Mutating a nanobody against a DNA methyltransferase

The target was methylated-DNA--[protein]-cysteine S-methyltransferase from Archaeoglobus sp.

Target sequence: MFSIFWNGMYFNVVARERVKRAFFSKNPVFGYEKSELSEKVERYFRGERVEFDCDFELDLPDFTVRVLERTKEIPYGEITTYGRLAEELGTSPRAIGRALGRNPVPVLIPCHRVVSRRGIGGYSEGIEIKKALLRLEGVELP

Starting nanobody, numbered sequentially like the target: QVQLVESGGGLVQVGGSLRLSCVVSGSFFKYALVGWYRQAPGKRREMVADIDFLGTTDYAGSVKGRFTISRDNAKKTSYLQMNNVKPEDTGVYYCRLEFQKAYWGQGTQVTVSS

Backbone model:
């Protein structure tokens, strides 16, 4: 369990043996419990290229898990579209968007790296956080 | 400010070819949806082709197989290759850039003559 300050807010991670949940909040939810994962998250928010290889507890429908597993493969600083993922997984862009909206561990599973062909698209944590994450990773946005 | 400048329009004979270019000034061309629209006199502006940042293209049925859209991100330039042109292809061709909102060029005239 840990909370890390970034961008005027806190990123909170619920983990025991497996990572169960991550979310942003105005105030810290947890203390300063240091771990291999907490150090990786700190480095990520400092702008370092970090690969999150932790185990996730994903109690979600099979389709949603398939979408999230594919999303984990999108490299740091790269983006794709809902349409491209939909084509890869044999579904619609709207179904992809719904599945990504159910991501229990944003950032650690990088759903912010999936955008619309016409713009940023939505984000469960809010579009301003999505933009900030993309800029942190070096994606040049207007 | 984003500016789009079309070029390459003009007179072309039926069955001929023409290449349109659109140069974009702006830092976000790389991730934008880039497209071409056209408007004949007395008609509504219609989509001709677009291409997203991953290279995925879409074409109006009336131009499919005859027109090819492409992009060069290094030059911030979009191209529309028009082959086997028909009288129905006559109109003002507009470059369009979309990222959250849409931006338009001033247009370039294409006239197909027999």
């Amino acid at each position: 369990m840990f909370s890390i300050f970034w961008n005027g807010m806190y990123f909170n991670v619920v983990a025991r043996e497996r990572v169960k949940r991550a979310f942003f909040s105005k105030n810290p939810v947890f203390g300063y419990e240091k771990s291999e994962l907490s150090e990786k998250v700190e480095r990520y928010f400092r702008g370092e290229r970090v690969e999150f290889d932790c185990d996730f507890e994903l109690d979600l429908p099979d389709f949603t898990v398939r979408v999230l597993e594919r999303t984990k493969e999108i490299p740091y600083g790269e983006i794709t579209t809902y349409g491209r993922l939909a084509e890869e997984l044999g579904t619609s862009p709207r179904a992809i968007g719904r599945a990504l909206g159910r991501n229990p561990v944003p950032v650690l599973i990088p759903c912010h790296r999936v955008v619309s062909r016409r713009g940023i698209g939505g984000y469960s944590e809010g579009i301003e956080i999505k933009k900030a994450l993309l800029r942190l990773e070096g994606v040049e946005l207007p | 400010q984003v500016q789009l400048v079309e070029s390459g329009g003009g007179l072309v004979q039926v069955g001929g070819s023409l290449r349109l270019s659109c140069v974009v000034s702006g830092s976000f061309f790389k991730y934008a949806l880039v497209g071409w629209y056209r408007q004949a006199p007395g008609k509504r502006r219609e989509m001709v082709a677009d291409i997203d940042f991953l290279g995925t293209t879409d074409y109006a049925g009336s131009v499919k197989g005859r027109f090819t859209i492409s992009r060069d991100n290094a030059k911030k330039t979009s191209y529309l290759q028009m082959n086997n042109v028909k009288p129905e292809d006559t109109g003002v061709y507009y470059c369009r850039l979309e990222f959250q909102k849409a931006y338009w060029g001033q247009g370039t005239q294409v006239t197909v003559s027999s």

Every structure and every verdict on binding here was computed rather than measured.

The first round made Q100N in the binder's CDR3. Q100 lay against target G119 and I120, with hydrogen bonds to the backbones of R118 and I120. Against the starting design, the mutation was predicted to give a better binder. N100 kept both bonds and the G119 contact but no longer rested on I120, so the shorter amide may have made the same bonds with less flexibility to lose. This design became the running best.

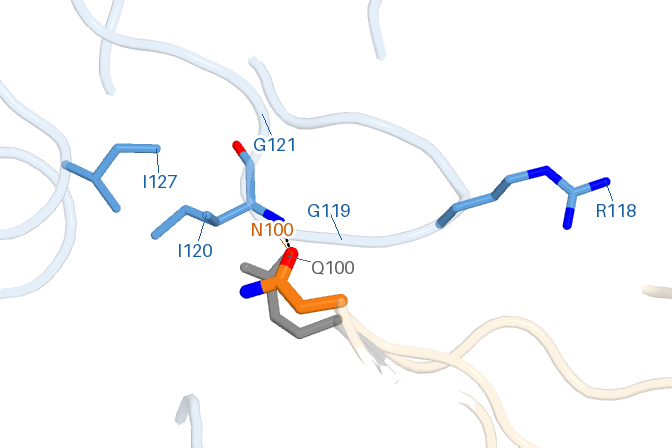
Q100N beside target R118, G119 and I120, with the old side chain gray, the new one orange and target residues blue. The close-ups each come from a single predicted structure, whose polar contacts are dashed; the text follows the consensus of the predictions, so the two can differ.

Round two paired D52R in CDR2 with E98Q in CDR3. D52 formed a salt bridge with target R117, and E98 with R118. With both mutations included, the binder was expected to fall far short of the running best. It could not be placed reliably on the target. Reversing one charge and erasing another probably left the arginines poorly compensated, though the two effects could not be separated.

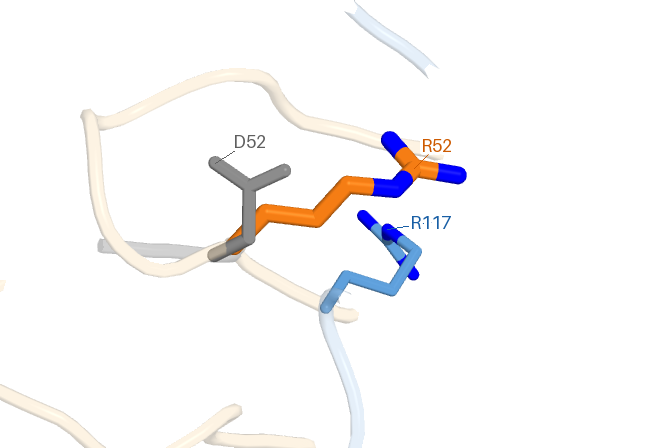
D52R near target R117, with the variant laid onto the earlier design's pose.

Round three tried N100H, replacing the asparagine that bonded to the target backbone at R118 and I120. This variant was predicted to be a much weaker binder. H100 retained only the backbone bond to R118, suggesting that a rigid ring could not follow the target loop as the amide had.

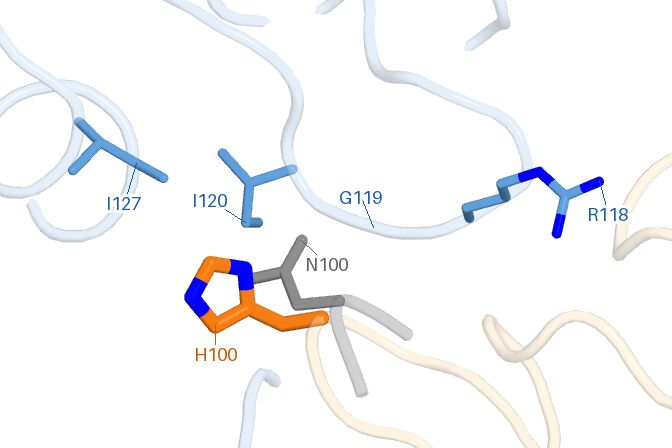
N100H beside target R118, G119 and I120.

Round four combined L33D in CDR1 with E98Y. L33 rested against target R117 and R118, while E98 paired with the charge of R118. The prediction was a far poorer binder, and no dependable arrangement emerged. The new aspartate evidently did not make up for losing both the leucine and the glutamate, but neither mutation could be blamed alone.

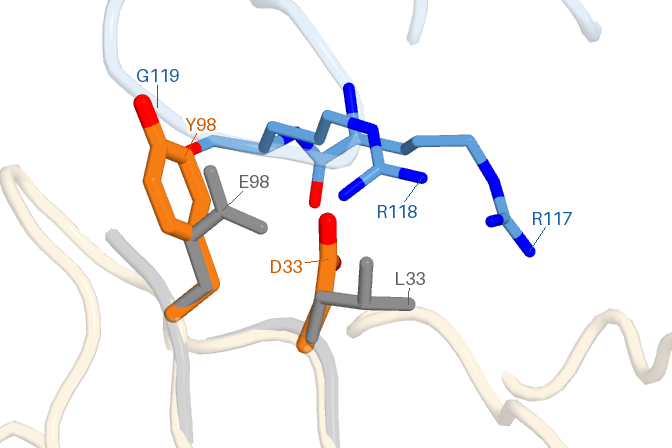
L33D and E98Y near target R117, R118 and G119, with the variant laid onto the earlier design's pose.

Round five made F53M in CDR2, where the phenylalanine nestled against target I79, T80, T81 and V115. Carrying methionine, the binder was expected to underperform the running best by a wide margin. M53 reached the same residues, and binder S27 gained contact with target E140, but binder T56 lost its hydrogen bond to R84. A flexible chain may have braced CDR2 less well than a flat ring.

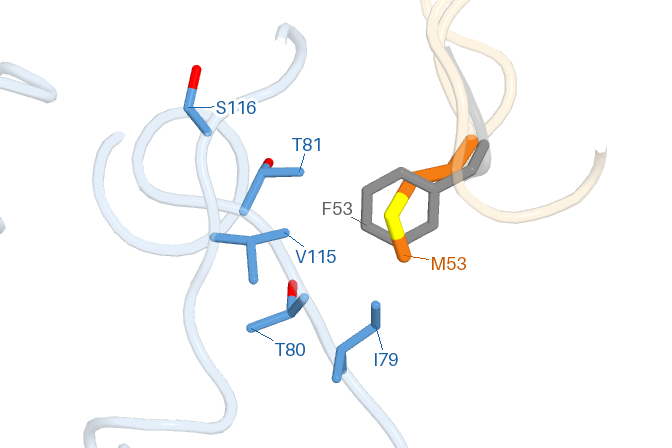
F53M against target I79, T80, T81 and V115.

Round six brought two CDR2 mutations, D50E and L54G. D50 formed a salt bridge with target R117, and L54 covered T80, T81 and R84. The variant was modelled as a far weaker binder. E50 switched to R118, and G54 offered only a backbone hydrogen bond to R84. Binder L33 lost R117 and T56 lost R84, although S27 gained a hydrogen bond to E140. The longer acid and the missing leucine may together have unsettled the fit.

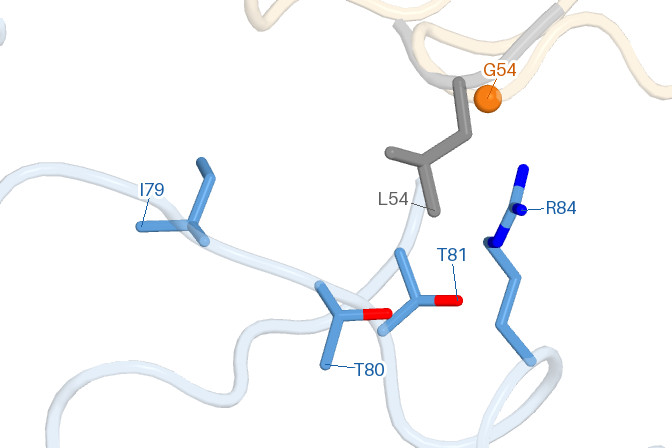
L54G near target T80, T81 and R84.

Round seven joined R96Q and N100E in CDR3. R96 sat close to the like charge of target R118, and N100 bonded to the backbone of that same loop. The predicted binding was about unchanged. Q96 made no steady contact, while E100 kept both hydrogen bonds and touched G119 and I120, as the original glutamine had. Relief of repulsion might have offset a longer side chain at 100, or both changes might have been neutral. The running best stayed as it was.

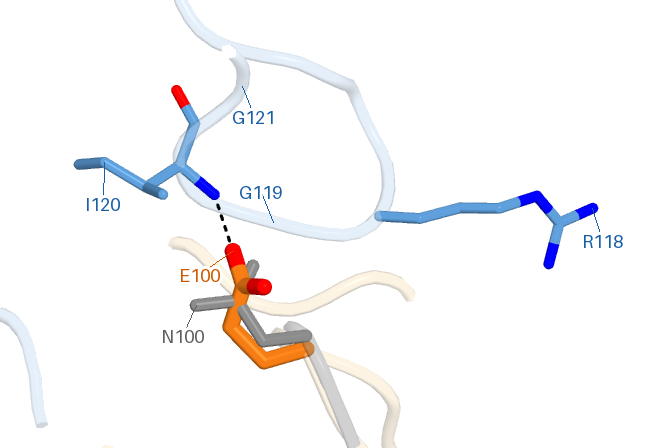
N100E beside target R118, G119 and I120.

Round eight tested F53I, again replacing the ring that met target I79, T80, T81 and V115. The binder was expected to trail the running best badly. I53 reached only I79 and T81, and binder L54 lost T80, although N100 picked up I120. Taken with methionine, this suggested that the patch needed the ring's shape as well as its hydrophobicity.

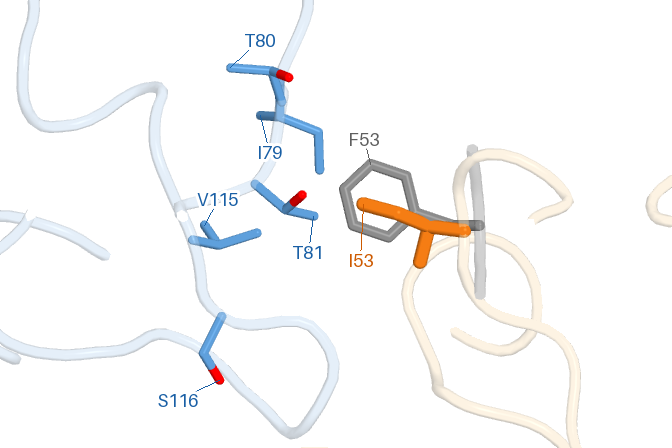
F53I against target I79, T80, T81 and V115.

Round nine made N100T, at the residue that touched target G119 and bonded to R118 and I120. The variant was predicted to be a weaker binder. Like histidine, threonine kept only the backbone bond to R118. Its short, branched side chain probably could not reach the I120 backbone.

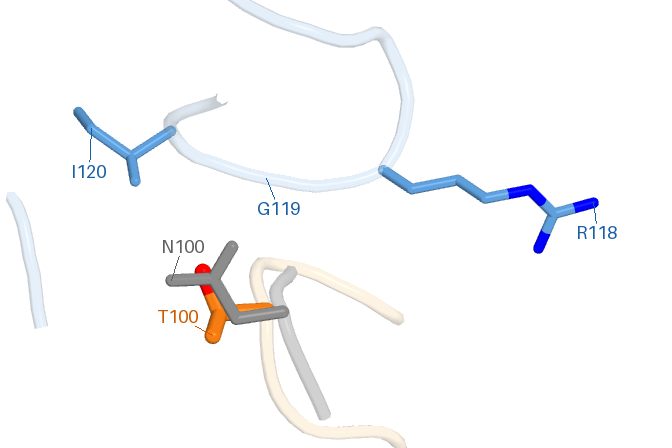
N100T beside target R118, G119 and I120.

Round ten made D52N alone, altering the aspartate that lay against target R117 and formed a salt bridge with it. The prediction was a far poorer binder, with no trustworthy placement on the target. Asparagine is nearly the same size as aspartate, so the lost negative charge was the likely cause.

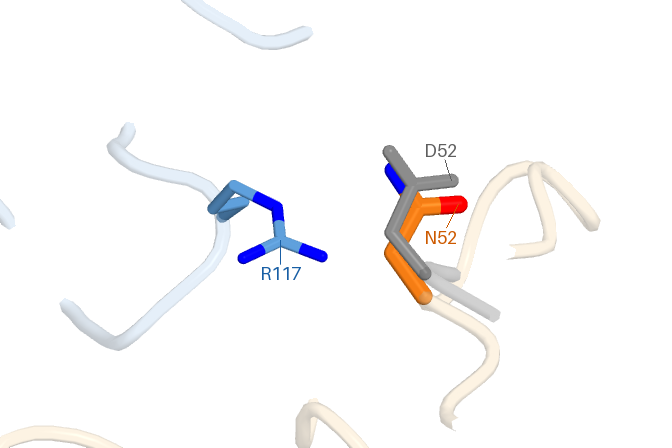
D52N near target R117.

Round eleven combined L33E with N100D. L33 leaned on target R117 and R118, and N100 bonded to the backbones of R118 and I120. With these two acids, the binder was expected to do far worse than the running best. Its position became uncertain. Perhaps nonpolar contact at 33 was lost, or the aspartate repelled the backbone carbonyls, but the pair left the cause open.

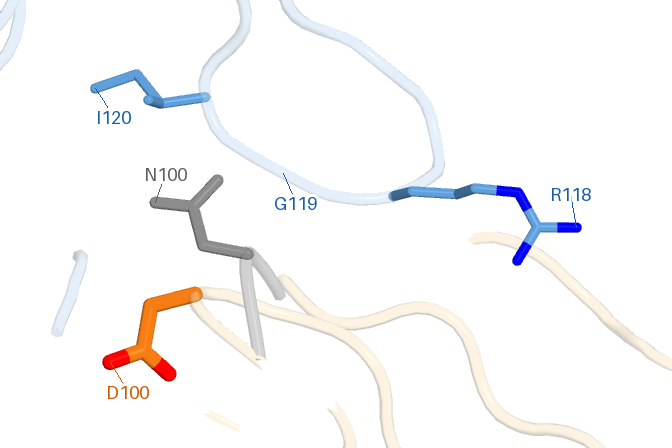
N100D near target R118, G119 and I120, with the variant laid onto the earlier design's pose.

Round twelve tried L33K on its own, at the leucine lying against both target arginines. This was computed to be a much weaker binder, again without a settled binding position. Lysine could repel the arginines, but designs with acids here had also fared badly. A need for uncharged, nonpolar contact would fit all three substitutions.

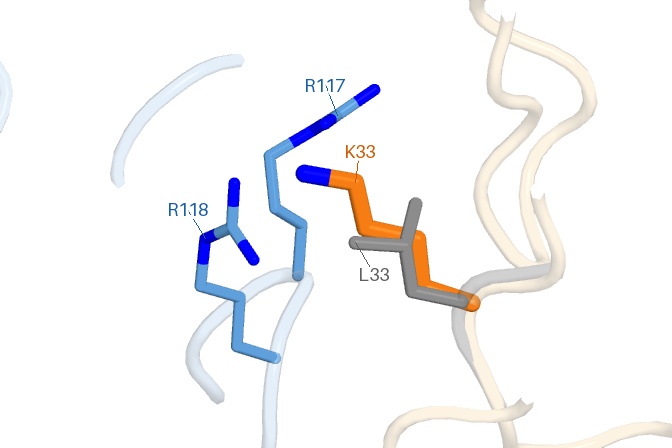
L33K near target R117 and R118, with the variant laid onto the earlier design's pose.

Round thirteen paired T56V in CDR2 with E98D. T56 hydrogen-bonded to target R84 and, through its backbone, to R117, while E98 formed a salt bridge with R118. Together they were predicted to leave a far poorer binder. D98 kept the salt bridge and V56 the backbone bond, but the R84 bond vanished and binder L54 lost T80. The missing hydroxyl was a plausible cause, though the shorter acid may have contributed.

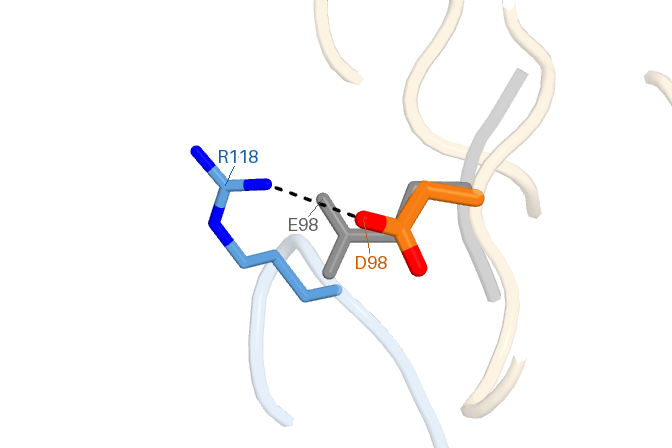
E98D beside target R118.

Round fourteen made L54K, replacing the leucine over target T80, T81 and R84. With lysine included, the binder was expected to lag far behind the running best. No reliable complex was found. As with glycine, the leucine's nonpolar cover was gone, and this time a positive charge may also have repelled R84.

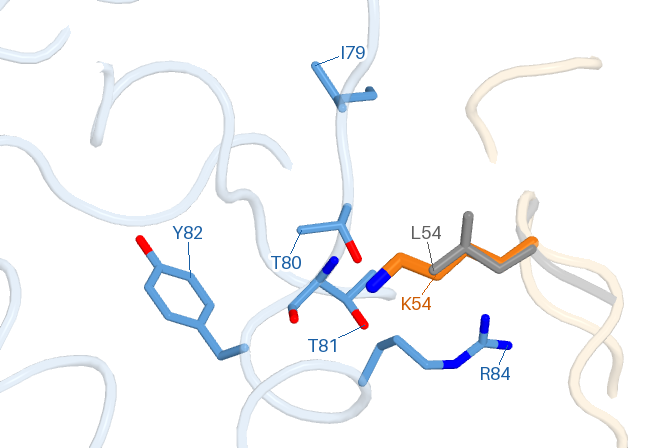
L54K near target T80, T81 and R84, with the variant laid onto the earlier design's pose.

Round fifteen tested F28I in CDR1, where the phenylalanine rested on target P142. The variant was modelled as a weaker binder. I28 still touched P142, so the contacts alone did not explain the drop. Aromatic rings stack well on proline, and losing that pairing may have mattered.

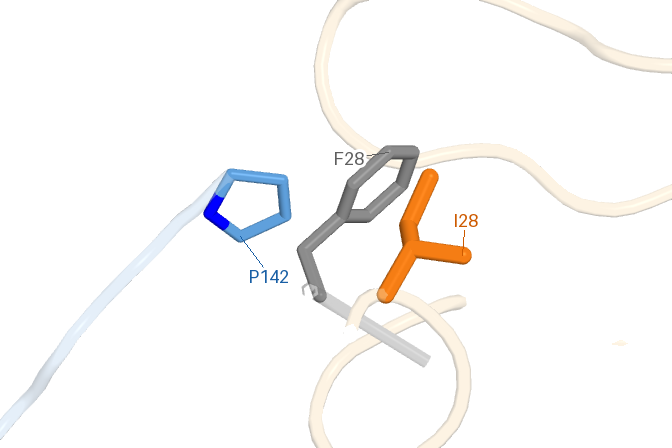
F28I beside target P142.

Round sixteen combined F28T and A32Y in CDR1. F28 lay on target P142, while A32 had no steady contact with the target. Against the running best, the pair was predicted to give a better binder. T28 only grazed E140 and P142, and Y32 now rested on P142. The tyrosine seemed to take over the aromatic role, though neither mutation was tested alone. Both were carried forward.

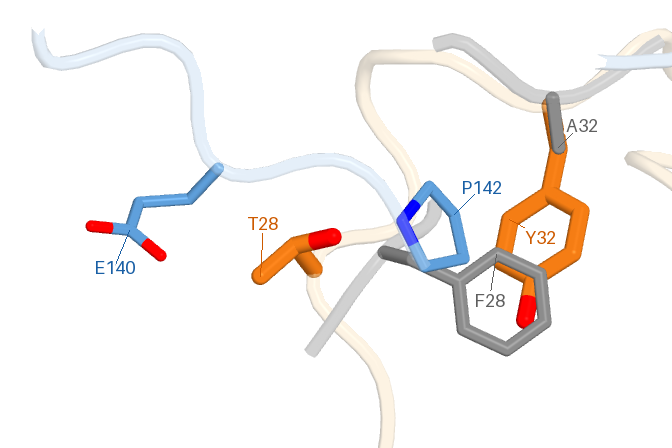
F28T and A32Y near target E140 and P142.

The best design overall thus carried F28T, A32Y and Q100N. It had a confidently modelled interface and was predicted to bind far better than the starting nanobody.

Final sequence: QVQLVESGGGLVQVGGSLRLSCVVSGSTFKYYLVGWYRQAPGKRREMVADIDFLGTTDYAGSVKGRFTISRDNAKKTSYLQMNNVKPEDTGVYYCRLEFNKAYWGQGTQVTVSS

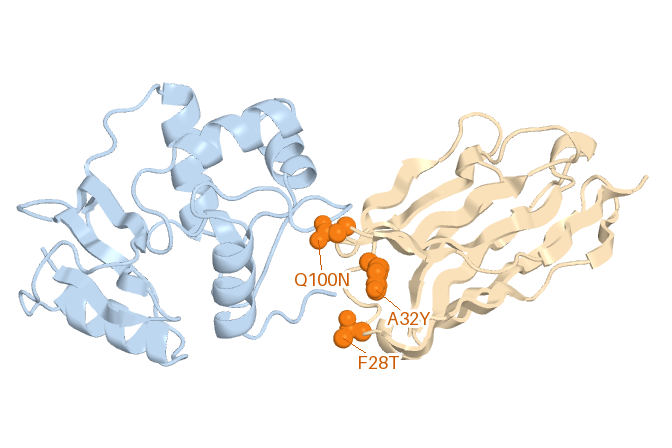
The final complex, with the target pale blue, the binder pale orange and side chains that differ from the start as orange spheres.

For this target, the predictions favored acids placed to meet its two arginines: binder D50 and D52 for R117, and E98 for R118, with the clearest evidence at D52. They favored a nonpolar L33 alongside those arginines and a small amide at binder position 100 to bond with the I120 backbone. In CDR2, they favored the ring of F53 on target I79, T80, T81 and V115, with L54 beside it and the T56 hydroxyl bonding to R84. Target P142 appeared to suit an aromatic partner, supplied in the end by Y32. Binder Y31 and F99 also covered the target's C-terminal stretch, but were never varied.

The predictions argued against neutralizing D52, putting a charge at 33, placing lysine at 54, trading F53 for an aliphatic residue, or using histidine or threonine at 100. Extra acids near the arginines brought no predicted gain, so shape and placement seemed to matter as much as opposite charge.